Student: A phenylalanine on one of the target's loops sits amid the site, near a strand that pairs with the binder. The target is an acetyltransferase from Enterobacterales: MAKLKMDILRYKLLCGDETNLKYRDYLKIFSPRLFCVFLYRTSSFFYQKRMKLLSKFFSLINFLLFKVEISPLCSIGGGLFLPHPISIVIGANSIGENCTIFQNVTIGAKTLDIVYNRNVRPLIGNNVTISAGAVVVGPVAINDNVFLGANCVVVNSIESGVIVGGVPAKILGKLTL

The starting minibinder, 73 residues long, is: QEPFQVNGPVPGLGPNQKLEFDPSVFDDDETIANAIRMLRGLLRDPDLSPAGRESVEANLAYAERKQRERRAQ

Modelled complex:
Amino acid sequence: MAKLKMDILRYKLLCGDETNLKYRDYLKIFSPRLFCVFLYRTSSFFYQKRMKLLSKFFSLINFLLFKVEISPLCSIGGGLFLPHPISIVIGANSIGENCTIFQNVTIGAKTLDIVYNRNVRPLIGNNVTISAGAVVVGPVAINDNVFLGANCVVVNSIESGVIVGGVPAKILGKLTL
Amino acid sequence: QEPFQVNGPVPGLGPNQKLEFDPSVFDDDETIANAIRMLRGLLRDPDLSPAGRESVEANLAYAERKQRERRAQ
């Protein structure tokens, strides 16, 4: 519940809306951007309760509606924003708070990992933006406040506060306030 | 030379966050191409504001000019 509240609040912030949460704002869950996130959080909740069939059901709905696969085993902090919930695969070890992930992004292990070994999967920090078509694979750490440019391929860990691009991704500058 | 910044709203970033390119990016053909790719990616987002679009287009024009100059050497 707390993470979903953070998702709604961040959605409002990024859309230019008032940041005070009103009871009517929960209706925004039916928007595609938030509904995709809601389905993931519901799937993850049931997985944690050992209700794997229910977890798989909500993950299946997410796949059928959006072509989005977010592993219920991936721990994702509040404020997740999917501007275009289309063709996204998220199989990280963990993702921090206030991350933005665009369409056609793949995050996961380098090789097939059906048992979901967290040690071979990316660790993604807080306030990370992953632009459309980016690929993040392997046991790498993407630290806080990083911007991944469109269609980049991240195969090495990235220090905090930078913008990266290219194949393989290289530092192009800073993400500043 | 001054850092090269994308000014204005960038999709997925907070209103006060800015992309600041390292000037050395424009000294190498590979990193210029990577910067151009990032900037073109920003232009593809339909949610990019008019102010953000103007800033990205200015930065892109600069980067593309630098790329042409280096190719002509």

Tutor: That is the target's Phe147. Every structure and every shift in binding here is computed, not measured. Each design makes changes to the template, the best binder so far.

Student: The binder's loop residue Gln17 grazes the target's tail, Leu175 to Leu177, and its Asp45 hydrogen-bonds to target His84. What's the binding outcome of Q17Y with D45L?

Tutor: A large predicted reduction. No reliable bound arrangement emerges, so contacts cannot say which change is responsible.

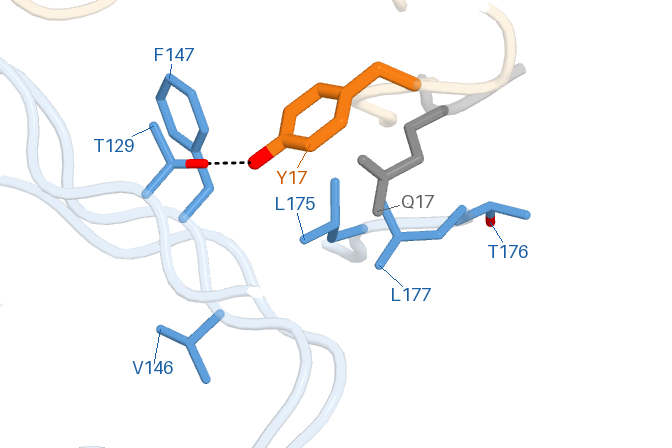
Q17Y near target Leu175 and Leu177, with the old side chain gray, the new one orange and target residues blue. In every panel, a dashed line is a polar contact in that particular model; the description keeps to bonds found in a majority of the models.

Student: Leu19, on the binder's strand, rests against target Phe147 and Ile163; Ser24 has no lasting contact. Does L19I with S24A raise, lower or preserve binding?

Tutor: It raises predicted binding and becomes the template. Ile19 keeps the same partners and Ala24 has none. Isoleucine may suit the strand, or alanine the first helix.

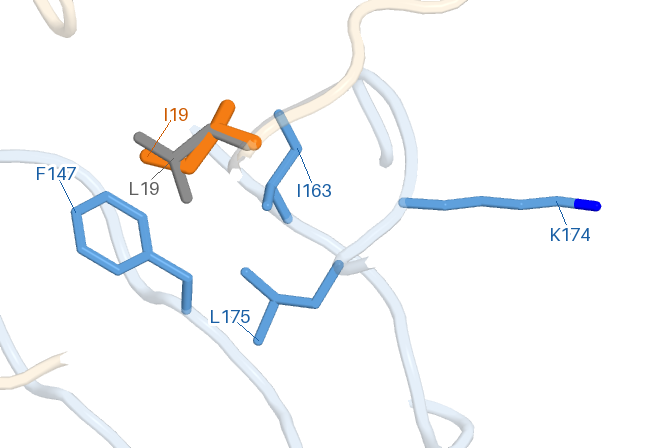
L19I beside target Phe147 and Ile163.

Student: Binder Pro11, in a loop, touches target Phe102. In the second helix, Thr31 meets target Leu172 and Gly41 skims Ala150. Does P11M, T31L and G41V together gain or lose affinity?

Tutor: It loses much predicted affinity. The binder shifts: Met11 reaches target Phe147, Ile19 leaves it, and Gly12 loses its hydrogen bond to target Thr129. The added bulk may force this rearrangement.

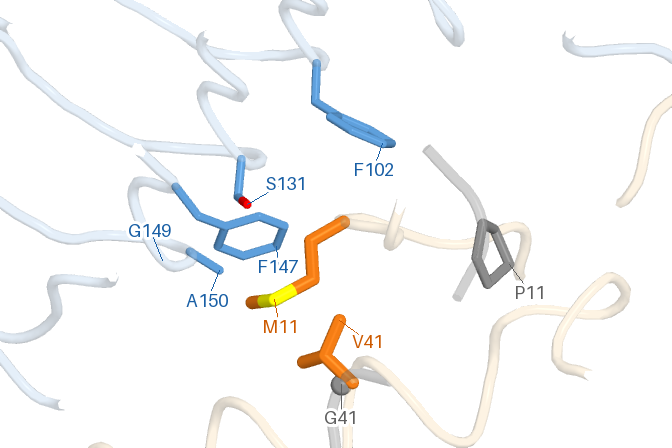
P11M and G41V near target Phe102, Phe147 and Ala150, with the old binder overlaid on the new pose.

Student: Binder Ile19 lies against target Phe147 and Ile163, and loop residue Asp47 forms a salt bridge with target Arg33. Is binding preserved with I19Y and D47H?

Tutor: No, it's predicted to fall sharply, with no dependable pose. Tyrosine may be too large there, and histidine gives up the negative charge.

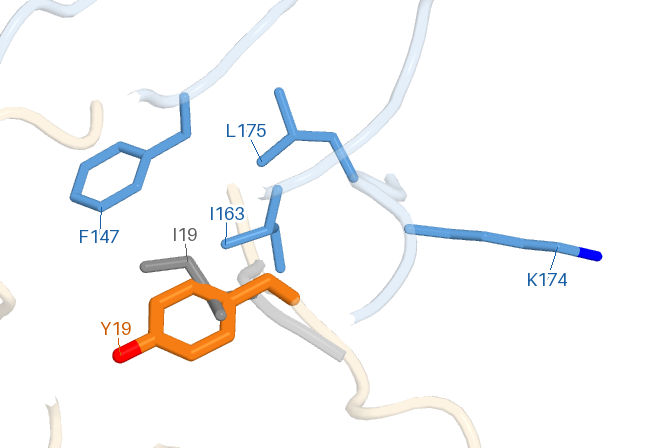
I19Y beside target Phe147 and Ile163.

Student: Binder Gln17 brushes the target's tail, Lys18 pairs backbones with target Thr176, and Val25 contacts target Leu172. Q17Y, K18R and V25A would impair recognition. True?

Tutor: True, severely, in the prediction. Tyr17 meets target Leu175 and Leu177 and Arg18 keeps the pairing, but Ala25 hardly reaches Leu172. That lost hydrophobic contact may matter, though tyrosine at 17 is also suspect.

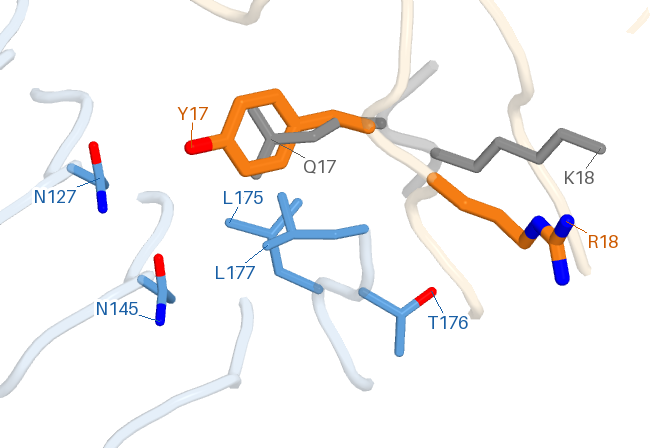
Q17Y and K18R along target Leu175, Thr176 and Leu177.

Student: In the binder's second helix, Asn34 contacts target Gly165, Gly166 and Leu172, Arg37 skims Ala150, and Met38 covers Phe147, Gly149 and Ile163. Is the effect of N34D, R37T and M38F positive, negative or null?

Tutor: Positive for predicted affinity, so this becomes the template. Asp34 forms a salt bridge with target Lys170, Phe38 additionally reaches Leu172, and Thr37 stays peripheral. Binder Val10 and Leu42 now meet Phe147. Charge pairing and fuller hydrophobic packing may both help.

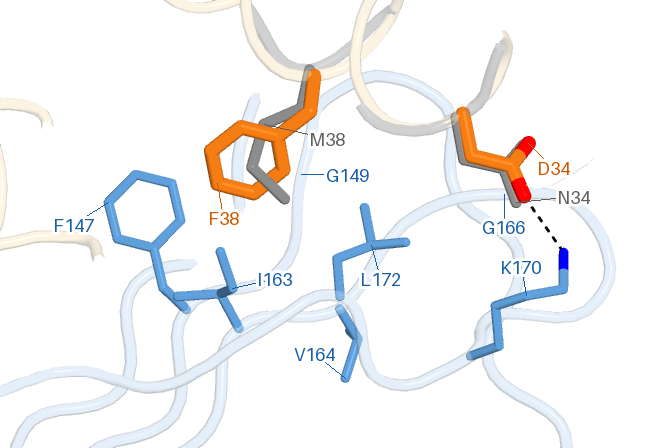
M38F and N34D among target Phe147, Ile163, Lys170 and Leu172.

Student: Binder Glu20 pairs backbones with target Lys174 and leans on it, Leu42 touches Phe147, and Pro46 touches His84. What's the outcome of E20V, L42V and P46D?

Tutor: A predicted reduction. The backbone pairing holds and Val42 still meets Phe147, but packing against Lys174 and His84 goes, as does the salt bridge to target Arg33. Those losses plausibly add up.

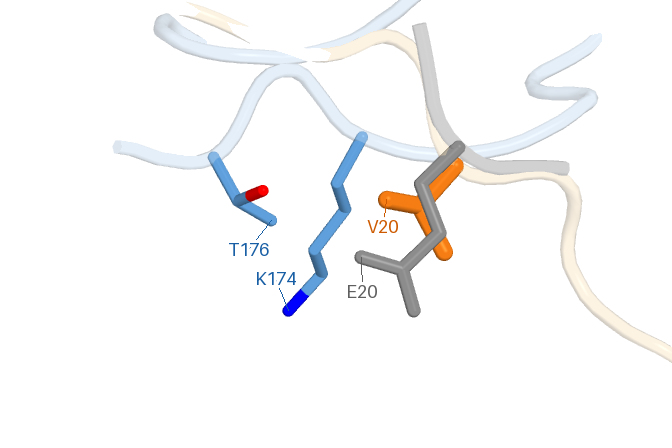
E20V beside target Lys174 and Thr176.

Student: Binder Asp34 pairs with target Lys170, while Asn16 grazes the target's tail and Ala35 its Leu172. Do N16D, D34N and A35L raise, lower or preserve binding?

Tutor: They lower predicted binding. Asp16 and Leu35 add no contact, neutral Asn34 lacks the salt bridge, and the bridge to target Arg33 also goes. This suggests that the charge at 34 helps, without isolating it.

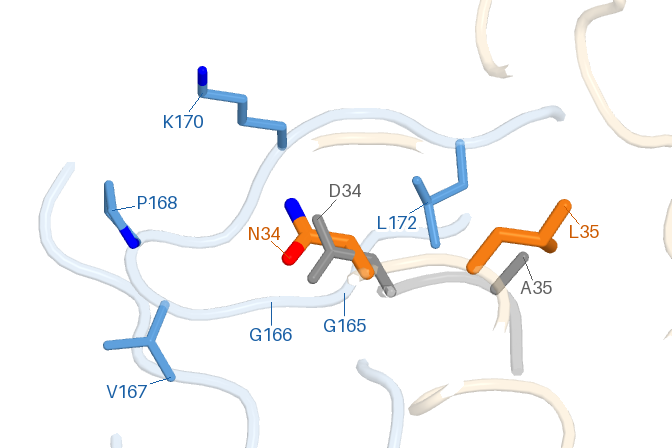
D34N and A35L near target Gly166, Lys170 and Leu172.

Student: Binder Gln17 skims target Asn145 and the tail, Asp22 pairs backbones with Leu172, and Glu30 bridges to Lys170. Is affinity gained or lost with Q17K, D22E and E30D?

Tutor: Lost, as modelled. Lys17 hydrogen-bonds to Asn145 and Glu22 keeps the pairing, but Asp30 lets go of Lys170, probably because it is too short.

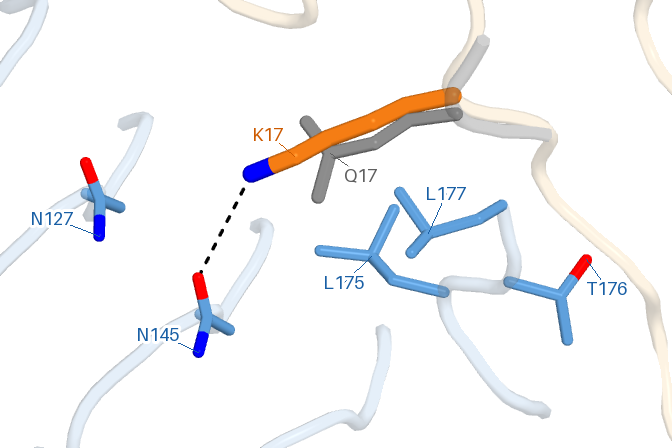
Q17K near target Asn145 and Leu177.

Student: Binder Ala35 lightly meets target Leu172, Asp45 bonds to His84 and touches Phe102, and Pro46 rests on His84. Is binding preserved with A35I, D45M and P46D?

Tutor: No, predicted binding drops greatly. Ile35 engages Leu172 and Asp46 takes over the His84 bond, yet binder Glu30 and Asp47 lose their salt bridges. A new bridge from binder Asp28 to Lys170 apparently cannot compensate.

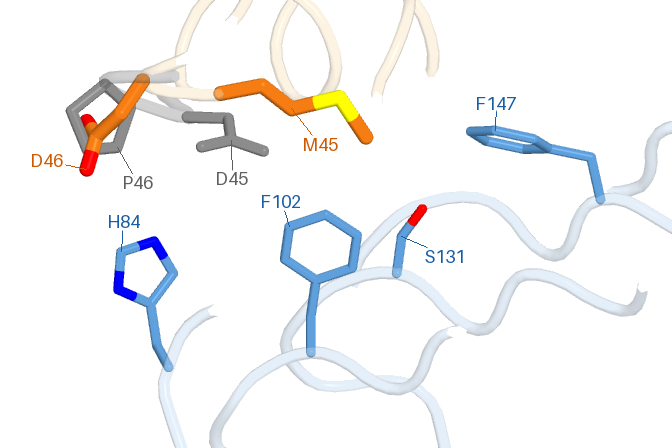
D45M and P46D near target His84 and Phe102.

Student: Binder Pro11 now just brushes target Phe102, Phe21 covers Ile163 and Leu172, and Asp34 pairs with Lys170. P11N, F21W and D34H would impair recognition. True?

Tutor: True, impairment is predicted. Trp21 keeps both partners and Asn11 meets Phe102, but His34 makes no salt bridge, and binder Val10 and Leu13 lose hydrophobic contacts. Either kind of loss could contribute.

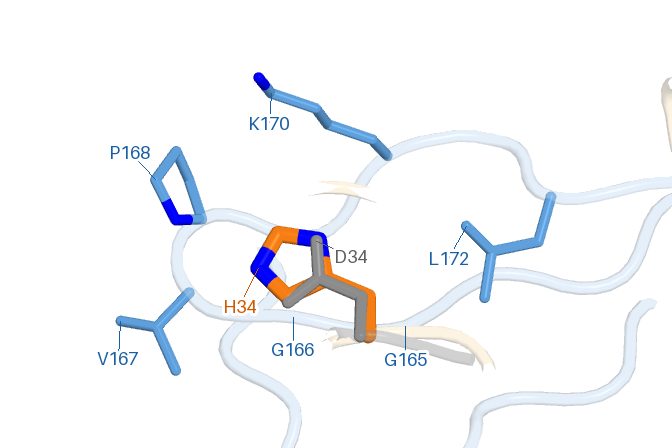
D34H near target Gly166, Lys170 and Leu172.

Student: The backbone of binder Gly12 bonds to target Thr129, and Gln17 skirts the tail. Is the effect of G12E with Q17N positive, negative or null?

Tutor: Negative, by prediction. Glu12 lies against target Thr100 and Thr129 without that bond, while Asn17 touches Leu177. The loop may need glycine's flexibility to present its backbone.

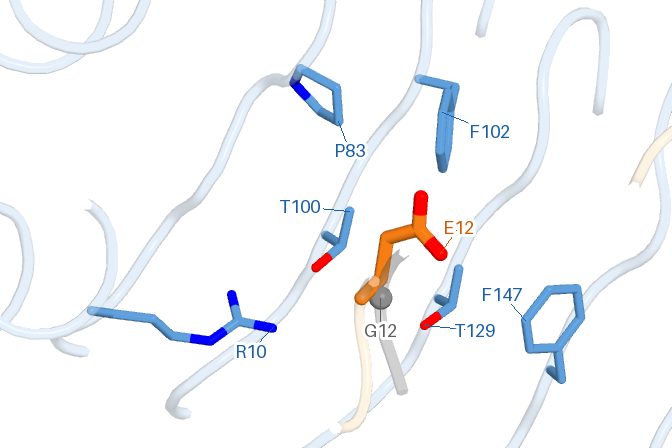
G12E near target Thr100 and Thr129.

Student: Binder Asn16 hardly meets the target, Phe21 covers its Ile163 and Leu172, and Asp45 bonds to its His84. What's the outcome of N16T, F21R and D45T?

Tutor: A large predicted reduction, with no trustworthy placement of the binder. Putting a charged arginine on a hydrophobic patch is a likely cause.

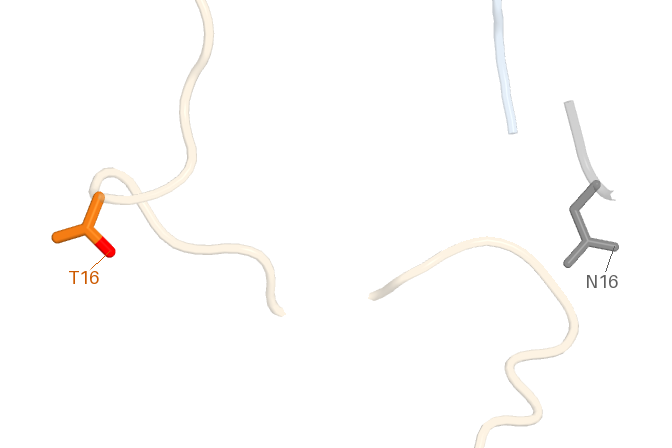
N16T, with the variant overlaid on the template's pose.

Student: Beyond peripheral Asn16, binder Lys18 pairs with target Thr176, and Ile19 contacts Phe147 and Ile163. Do N16F, K18L and I19Q raise, lower or preserve binding?

Tutor: They lower it steeply in the prediction, and no convincing complex forms. Polar glutamine probably suits those hydrophobic partners poorly.

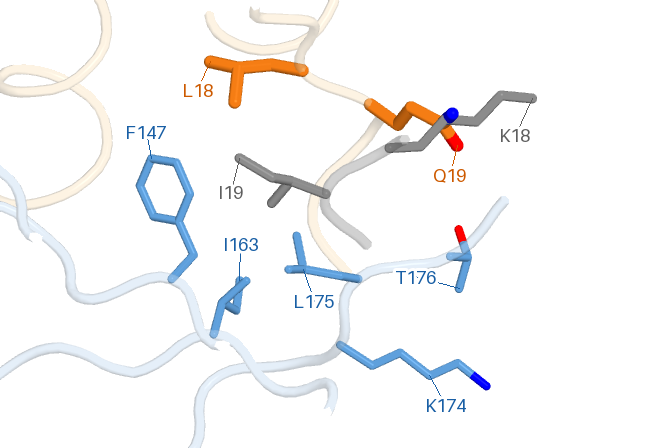
I19Q and K18L overlaid on the template's pose, near target Phe147, Ile163 and Thr176.

Student: Binder Glu20 and Asp22 pair backbones with target Lys174 and Leu172, and Phe38 spans the patch around Ile163. Is affinity gained or lost with E20V, D22L and F38T?

Tutor: A heavy loss is expected, and the pose is uncertain. Small threonine may leave a hollow where the ring sat, though the other changes could share the blame.

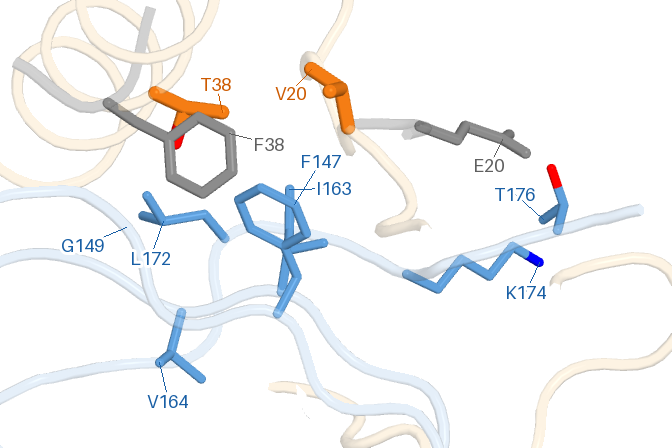
E20V and F38T overlaid on the template's pose, near target Phe147, Ile163 and Lys174.

Student: Binder Gln17 only grazes the target's tail, and Ala51 and Gly52, in the third helix, have no lasting contact. Q17M, A51E and G52A would impair recognition. True?

Tutor: Not true; recognition is predicted to improve, making this the template. Met17 settles against target Leu175 and Leu177, which plausibly suit a flexible hydrophobic chain. Glu51 and Ala52 stay off the target, though they may steady the helix.

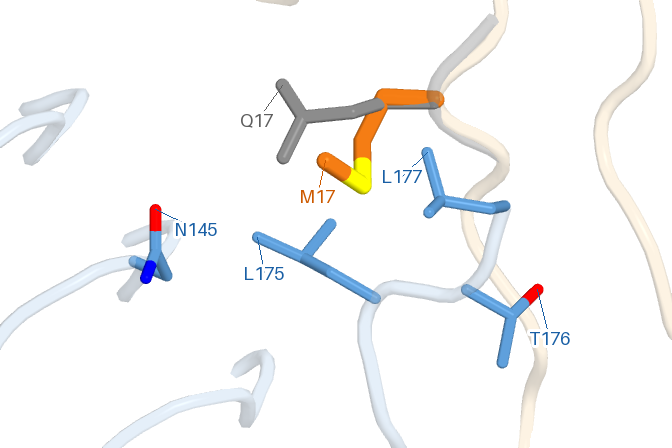
Q17M beside target Leu175 and Leu177.

Student: Binder Phe21 covers target Ile163 and Leu172, Thr37 skims Ala150, and Leu42 touches Phe147. Is the effect of F21L, T37W and L42V positive, negative or null?

Tutor: Negative, as computed. Trp37 reaches target Asn151, but Leu21 loses Ile163 and Val42 loses Phe147. The smaller side chains seem to leave the patch underfilled.

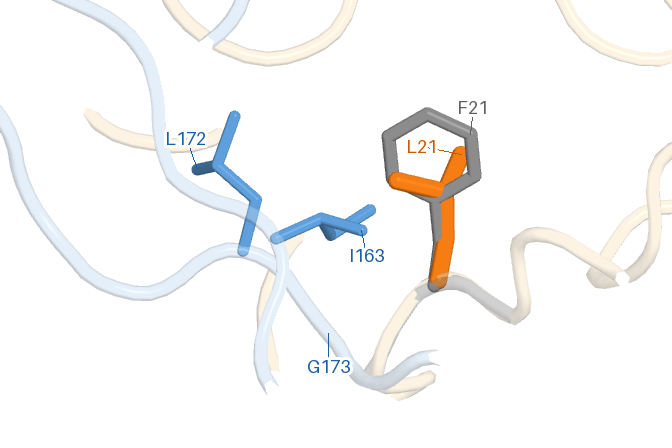
F21L near target Ile163 and Leu172.

Student: Which design is best overall?

Tutor: The one carrying Q17M, L19I, S24A, N34D, R37T, M38F, A51E and G52A. It is predicted to bind far better than the start, with a confidently modelled interface: QEPFQVNGPVPGLGPNMKIEFDPAVFDDDETIADAITFLRGLLRDPDLSPEARESVEANLAYAERKQRERRAQ

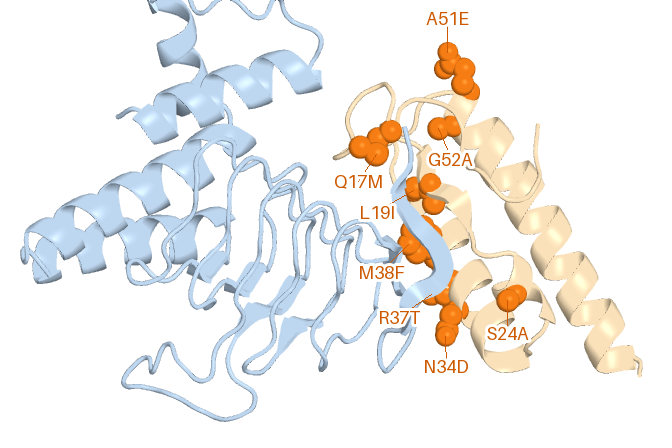
The final complex, with the target pale blue, the binder pale orange and side chains that differ from the start as orange spheres.

Student: What does this target want from a binder?

Tutor: The changes come in groups, so individual roles are inferred. The predictions favor hydrophobic cover for target Phe147, Ile163 and Leu172, supplied by binder Ile19, Phe21 and Phe38 and rimmed by Val10, Leu13, Val25 and Leu42. They favor backbone pairing from binder positions 18, 20 and 22 to the target's last strand, methionine at 17 against the tail's leucines, and glycine at 12. Acidic side chains complete the interface, with binder Glu30 and Asp34 facing target Lys170, and Asp47 facing target Arg33.

They disfavor designs with polar or oversized residues at 19 or 21, smaller ones at 21, 25, 38 or 42, tyrosine at 17, a shortened acid at 30 or a neutral residue at 34. Every design that replaces binder Pro11, Asp45 or Pro46 is also predicted to bind less well.